Single and combined side-chain contributions to a nanobody interface with a Chloroflexota cupin

The target is a cupin type-2 domain-containing protein from Chloroflexota.

Target sequence: MPIIKKTDILNDDSSGNIIKSLARGELGATNLTVSEITVPPGNAVNVHIHPGHEECMIILNGKFKSLMGDKTEMVESGDIIIAPDGVPHGLENISNNNATFIAIFPTIDVQREWV

Starting nanobody, numbered sequentially along the chain: QVQLVESGGGLVQAGGSLRLSCAASGRTSSILLVGWFRQAQGKEREFVATIIVRKDKIYYTNSVKGRFTISRDDATNTVYLQMNSLKPEDTAIYYCAAFAEIPGFFSPIGGKRMYWGQGTQVTVSS

Structure prediction before any mutation:
């Protein structure tokens, strides 16, 4: 299934964030995973690492407080974060509105370890 | 709050071995993650090996799997990196790193900080 229609994307909101699986192995990807994550006000993606691969995060909407290694700064729509292999990172929505980012992984076997 | 001191670097022939040590002091109970990064000349600092302290889980970057072993001794608050089968591309400054909580902070991503040692040079000659 090389084309995925937007109406067929299923949400996973079990974690308190809304995660849409846009591309992954089960949907025909071979070398990448792509998710859209919507983070409600006051919620976060807690600090974690990706052993063995990096992550690219593209901020689509809203603002986040971002931690990446020893740097903490605000990011907003259009900003891009690259979290290298093994580096602790996380995002917190400290605003009153939903905020959204795209997560891109260069593997179908995403590794994630919460710190 | 956390201080890290590396030792054990040096010059070694390809195929040889070195053992790096990282002595941690200060608020060592606040450490969530401890491990090793390295920086070759002209390159960005890269992850080598880590221990997730509360889960006792160990991870390695792909290029060192099977050759490097990270370990810790809780009695001495020391983290080790045993480096075997060294290659010229392992030449770098090796940094001990700790990711730790800062007391009195409540943010899901705030109140945490990386602490770095001074680095120790490892040079692998052919």
């Amino acid at each position: 299934m090389p084309i995925i229609k937007k109406t067929d994307i299923l949400n996973d909101d079990s974690s308190g964030n809304i995660i849409k699986s846009l591309a992954r192995g089960e949907l025909g990807a071979t070398n990448l995973t792509v998710s859209e994550i919507t983070v409600p006000p006051g919620n976060a993606v807690n600090v974690h690492i990706h052993p063995g691969h990096e992550e690219c995060m593209i901020i689509l909407n809203g603002k986040f407080k971002s931690l990446m290694g020893d740097k903490t700064e605000m990011v907003e729509s259009g900003d891009i974060i690259i979290a290298p292999d093994g580096v602790p990172h996380g995002l917190e929505n400290i605003s009153n509105n939903n905020a959204t980012f795209i997560a891109i992984f260069p593997t179908i076997d995403v590794q994630r370890e919460w710190v | 709050q956390v201080q890290l001191v590396e030792s054990g670097g040096g010059l070694v022939q390809a195929g040889g071995s070195l053992r790096l040590s990282c002595a941690a002091s200060g608020r060592t109970s606040s450490i969530l993650l401890v491990g090793w990064f390295r920086q070759a000349q002209g390159k960005e600092r890269e992850f080598v090996a880590t221990i997730i302290v509360r889960k006792d889980k160990i991870y390695y970057t792909n290029s060192v799997k099977g050759r490097f072993t990270i370990s810790r001794d809780d009695a001495t608050n020391t983290v080790y990196l045993q480096m075997n089968s060294l290659k010229p591309e392992d030449t770098a400054i090796y940094y001990c790193a700790a990711f730790a909580e800062i007391p009195g902070f409540f943010s899901p991503i705030g109140g945490k900080r990386m602490y770095w040692g001074q680095g120790t040079q490892v040079t692998v000659s052919s």

All structures and binding outcomes described here are computed predictions, and none comes from an experiment.

Step 1 makes L32Y and L33I in the binder's CDR1, where both leucines touch target V115 and L33 also reaches target I49. As a result, predicted affinity drops, and the starting sequence remains the working design. Both new residues meet V115, but I33 misses I49, perhaps because isoleucine branches closer to the backbone.

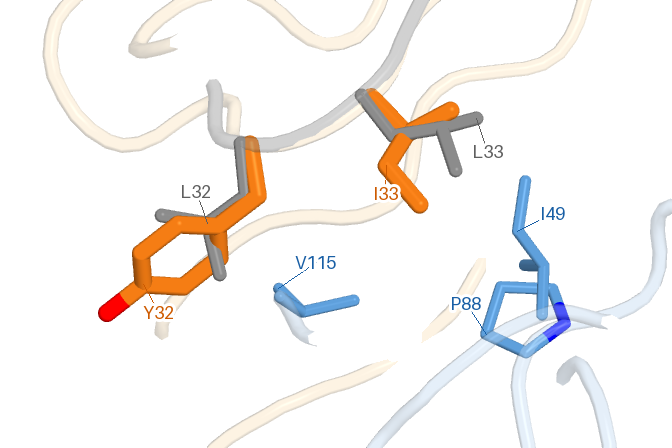
L32Y and L33I near target I49, P88 and V115, with old side chains gray, new ones orange and target residues blue. In every panel, a dashed line is a polar contact in that particular model; a bond that most other predictions lack is treated as absent in the text.

Step 2 combines I52W in CDR2 with I109D in CDR3. I52 contacts target I49 and E113, while I109 rests against target V47, K65 to L67 and G90 to E92. Following these replacements, the target is predicted to be bound far worse, and both are dropped. No reliable pose emerges. Aspartate would bring negative charge to a partly nonpolar patch beside E92, and tryptophan may be too bulky.

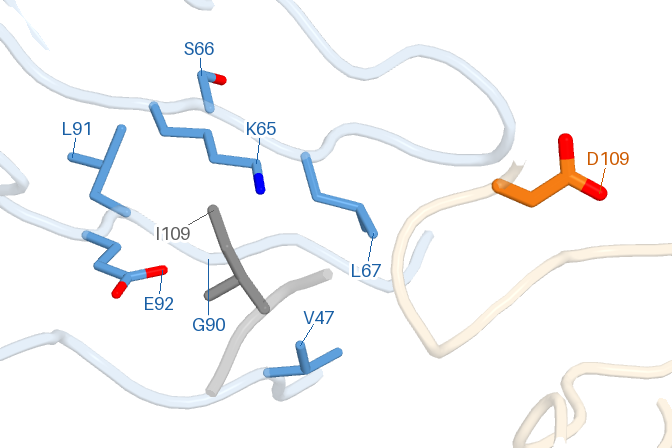
I109D, laid onto the earlier pose, near target V47, L67, L91 and E92.

Step 3 pairs I109G with F99R, replacing a CDR3 ring that contacts target V47, L67, P88 and V115. When these enter the binder, predicted affinity falls steeply, and neither is kept. The complex cannot be modelled with confidence, plausibly because glycine vacates one hydrophobic site while arginine puts charge into another.

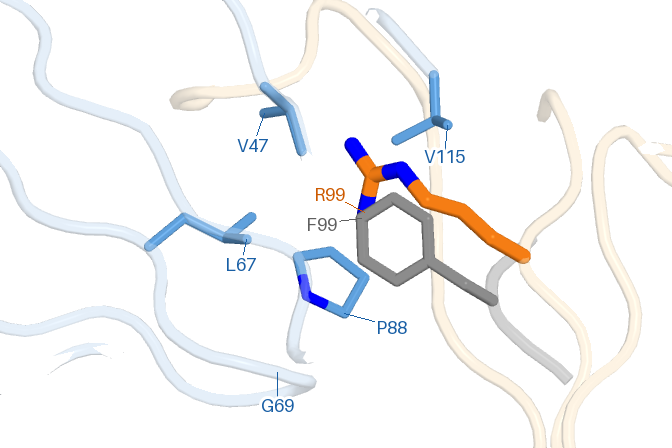
F99R near target V47, L67, P88 and V115.

Step 4 makes F99T and M114H in CDR3, where M114 lies against target G69, D70 and P88. Incorporating them greatly reduces predicted affinity, so the working design stands. T99 only grazes P88, H114 misses D70, and binder K55, T61 and W116 lose hydrogen bonds. Threonine is probably too short to cover the surface beneath the ring.

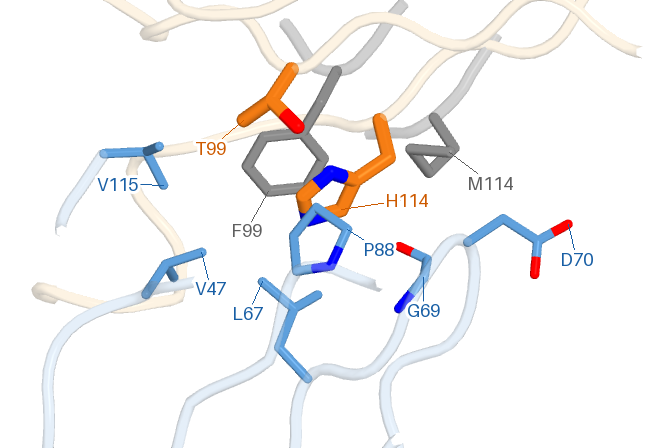
F99T and M114H near target V47, G69, D70 and P88.

Step 5 joins I109V to E101R, at a CDR3 position with no lasting target contact. The variant shows essentially unchanged predicted binding and is not adopted. R101 also stays clear of the target. V109 gives up target S66 and L67 but keeps the rest of its patch, suggesting that a smaller branched hydrocarbon suffices.

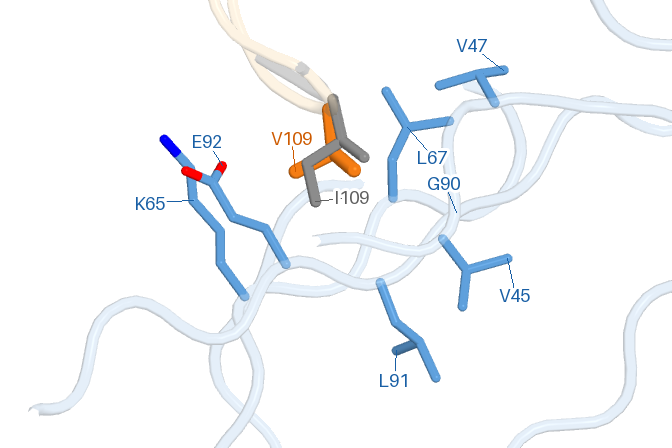
I109V near target V47, K65, L91 and E92.

Step 6 combines I109Q with K55V. In CDR2, K55 forms a salt bridge with target E113 and a hydrogen bond to the target's W114 backbone. Affinity is predicted to be lost as a result, and the pair is discarded. V55 scarcely reaches E113, although binder R54 now bonds to W114. Q109 hydrogen-bonds to the backbone of target V45 and L91, which apparently does not offset the lost packing and charge pairing.

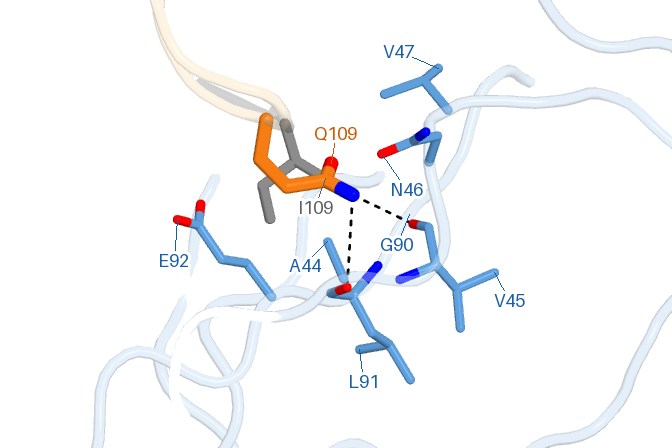
I109Q near target V45, G90, L91 and E92.

Step 7 makes I109P and Y59R, replacing a CDR2 tyrosine that contacts target P51 and E113 and hydrogen-bonds to the latter. Following this, the target is expected to be bound far worse, and the working design is retained. The pose shifts: R59 takes up a salt bridge with E113, binder K55 loses its own, and P109 merely brushes target K65. Proline may distort the CDR3 loop.

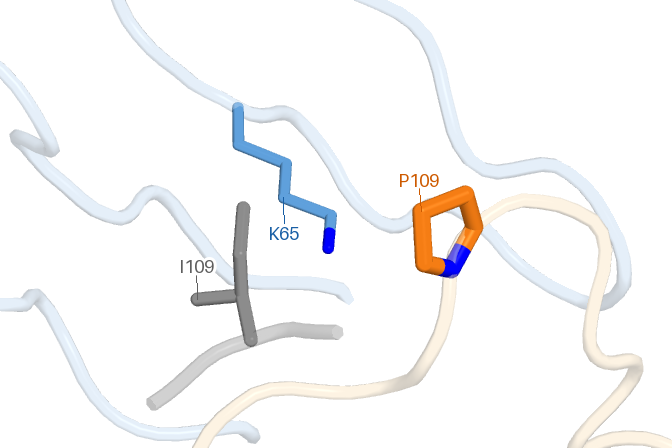
I109P near target K65, with the old binder laid onto the new pose.

Step 8 introduces I52Y, beside target I49 and E113, and F105W, at a CDR3 position without steady contact. With these in the binder, predicted affinity falls, and both are set aside. Y52 keeps its neighbors and adds a hydrogen bond to the E113 backbone, while W105 grazes target K65. The contacts do not explain the decline.

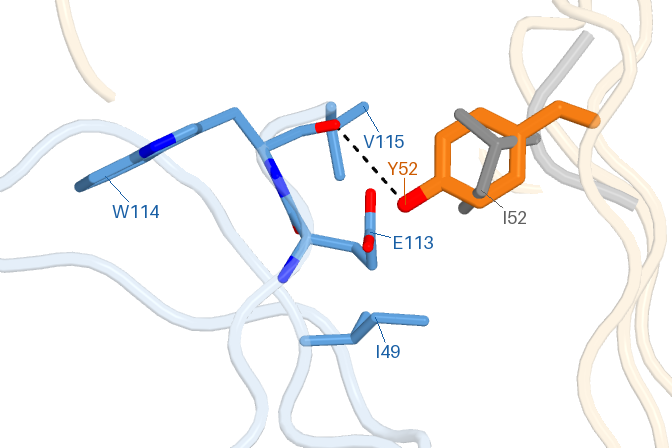
I52Y near target I49, E113, W114 and V115.

Step 9 combines L33I with K55R, altering the leucine on target I49 and the lysine paired with target E113. Incorporating both reduces predicted affinity, and neither is carried forward. I33 again misses I49. R55 still bonds to the target's W114 backbone but forms no salt bridge. The recurring pattern with L33I suggests that leucine fits better.

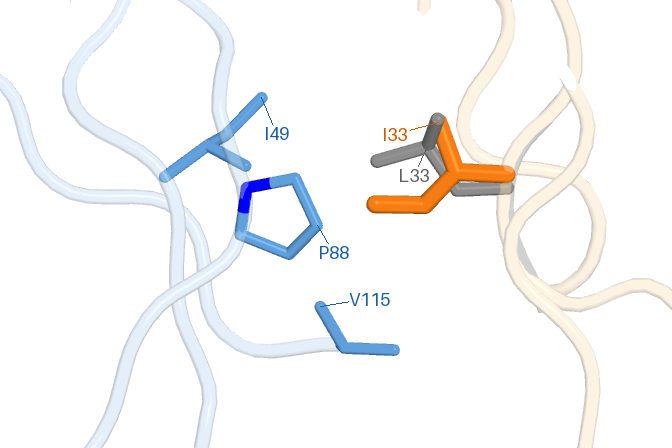
L33I near target I49, P88 and V115.

Step 10 pairs K55R with I109K, in the patch around target L91. The variant shows sharply reduced predicted binding and is dropped. R55 lies against target W114 without bridging to E113. K109 makes no stable contact, and the adjacent binder P108 leaves target A44 and E92. A long charged chain seems unable to settle where isoleucine does.

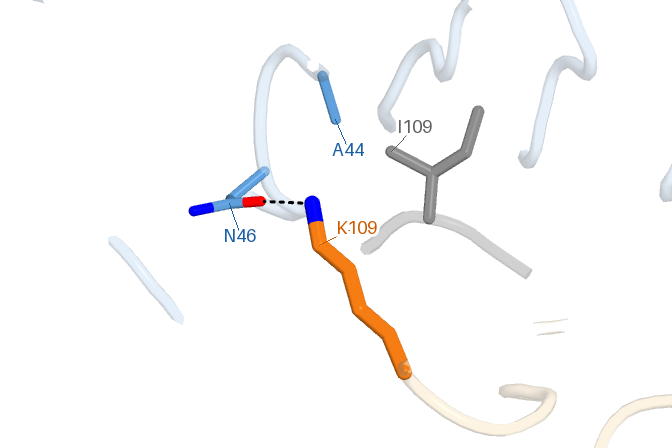
I109K near target A44 and N46, with the old binder laid onto the new pose.

Step 11 makes I109V together with M114L, at the methionine over target G69, D70 and P88. As a result, predicted affinity is gained, and this variant becomes the working design. L114 preserves those contacts and adds a main-chain hydrogen bond with G69, while V109 holds target K65 and G90 to E92. Since I109V appears neutral alongside E101R, the less flexible leucine is the likelier contributor, though it is never tried alone.

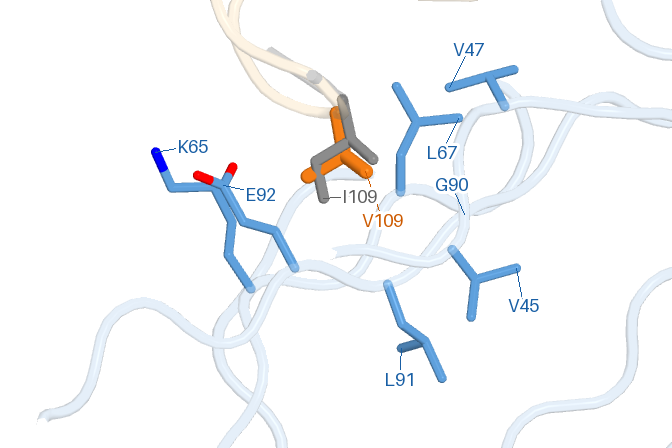
I109V near target K65, G90, L91 and E92.

Step 12 introduces L32T and F99H, at residues that both touch target V115. Following these replacements, the target is predicted to be bound far worse than by the working design, which stays. T32 hardly reaches V115, H99 keeps target P88 and V115 but loses V47 and L67, and binder W116 no longer bonds to target D70. Added polarity probably suits this hydrophobic surface poorly.

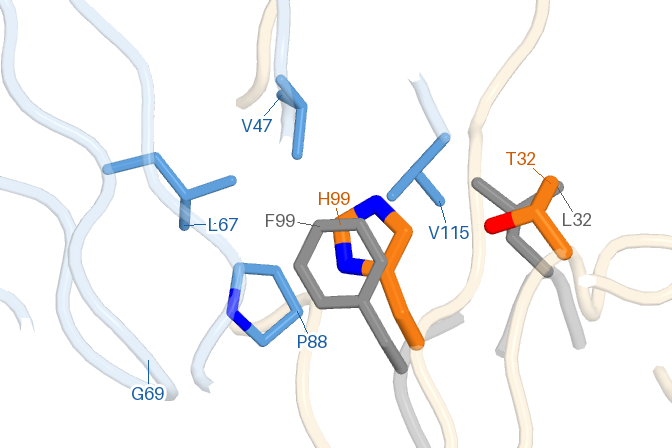
L32T and F99H near target V47, L67, P88 and V115.

Step 13 makes T50P and I52V in CDR2, where T50 grazes target I49 and I52 now contacts target E113. When they are put in, predicted affinity falls markedly, and both are discarded. P50 still grazes I49 and V52 adds target V115, but binder L32 and L33 leave V115, and binder K55 loses its backbone hydrogen bond. Proline may disturb the strand supporting CDR2.

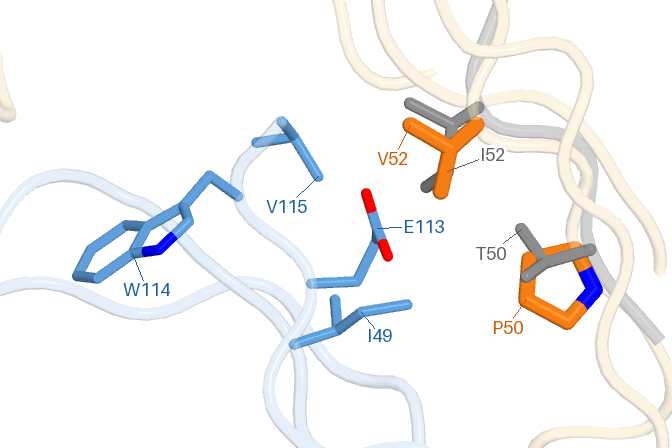
T50P and I52V near target I49, E113 and V115.

Step 14 combines F99L with K112Y in CDR3. F99 spans target V47, L67, P88 and V115, whereas K112 only skims target V47, L67 and T72. Incorporating the pair boosts predicted affinity, giving a new working design. L99 keeps P88 and V115, Y112 settles on V47, and binder V109 gains target S66, although the main-chain bond from binder L114 disappears. Tyrosine may cover what the smaller leucine vacates, but their effects are not separated.

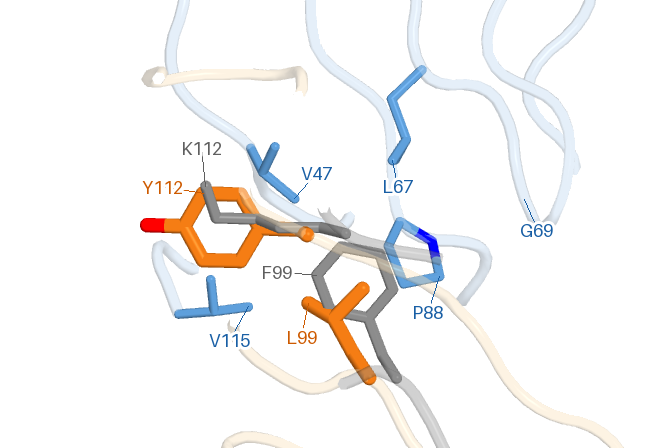
F99L and K112Y near target V47, L67, P88 and V115.

Step 15 makes L99N, over target P88 and V115, and V109Y, in the patch around target L91. The variant shows greatly reduced predicted binding and is not kept. No trustworthy pose is obtained. Asparagine removes hydrophobic surface, and tyrosine may overfill the valine's site.

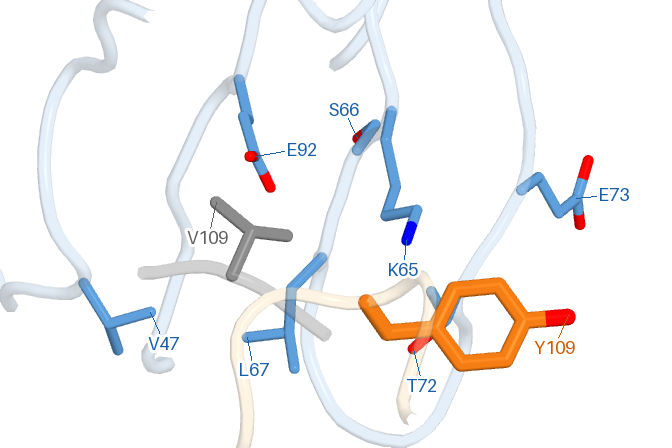
V109Y, laid onto the earlier pose, near target K65, L67 and E92.

Step 16 pairs K55R, at the salt bridge to target E113, with L114Y, over target G69, D70 and P88. Predicted affinity is neither appreciably gained nor lost, and the working design remains. Y114 keeps the leucine's contacts, though binder W116 loses its bond to D70. R55 exchanges the salt bridge for packing on target W114, so that bridge appears dispensable in this combination.

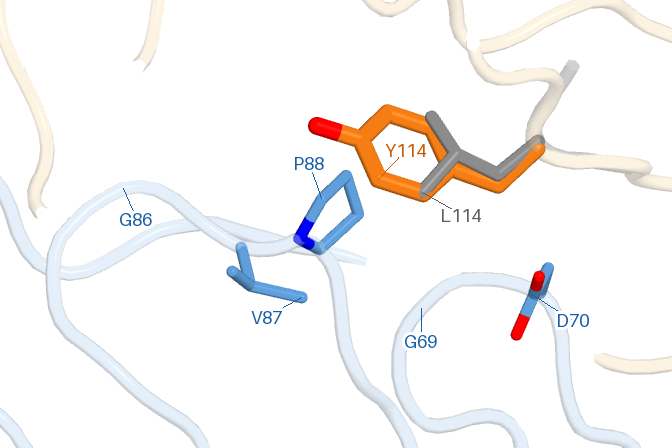
L114Y near target G69, D70 and P88.

Step 17 introduces Y59R, against target P51 and E113, and L114A, against target G69, D70 and P88. Following these replacements, the target is expected to be bound far worse, and both are dropped. The pose is unresolved. Alanine probably leaves P88 uncovered, while arginine removes the ring resting on P51.

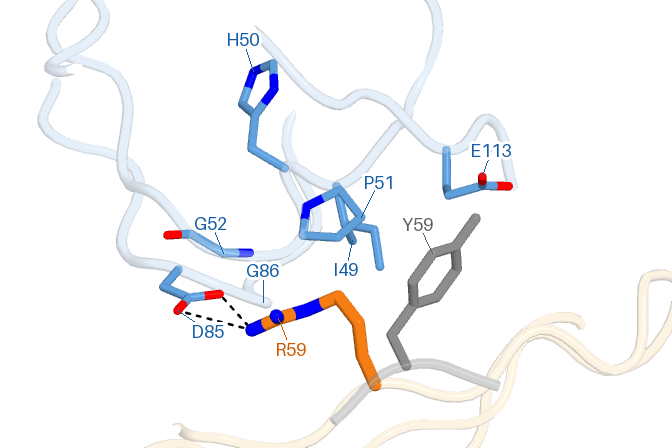
Y59R near target P51, D85 and E113.

The best design overall is that of step 14, carrying F99L, I109V, K112Y and M114L. It has a confidently modelled interface and is predicted to bind far better than the starting nanobody.

Final sequence: QVQLVESGGGLVQAGGSLRLSCAASGRTSSILLVGWFRQAQGKEREFVATIIVRKDKIYYTNSVKGRFTISRDDATNTVYLQMNSLKPEDTAIYYCAALAEIPGFFSPVGGYRLYWGQGTQVTVSS

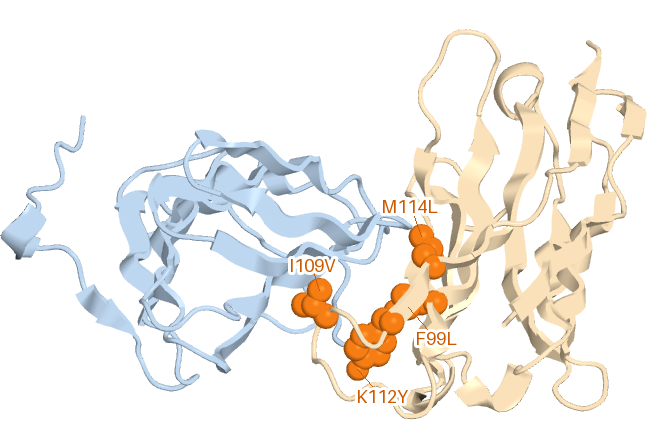
The final complex, with the target pale blue, the binder pale orange and side chains that differ from the start as orange spheres.

The predictions favor hydrophobic coverage by CDR3: valine or isoleucine at binder position 109 against target G90 to E92, leucine at 99 on target P88 and V115 together with tyrosine at 112 on target V47, and leucine or tyrosine at 114 over target G69, D70 and P88. They also favor retaining binder L32 and L33 on target V115 and I49, and binder I52, K55, K57 and Y59 around target E113. Hydrogen bonds from binder S107 to target E92 and binder W116 to target D70 complete the polar contacts. Since all replacements come in pairs, individual effects remain inferred, but the predictions argue against polar or charged residues at 99 and 109, glycine, proline or tyrosine at 109, proline at 50, large rings at 52, arginine at 59 and alanine at 114.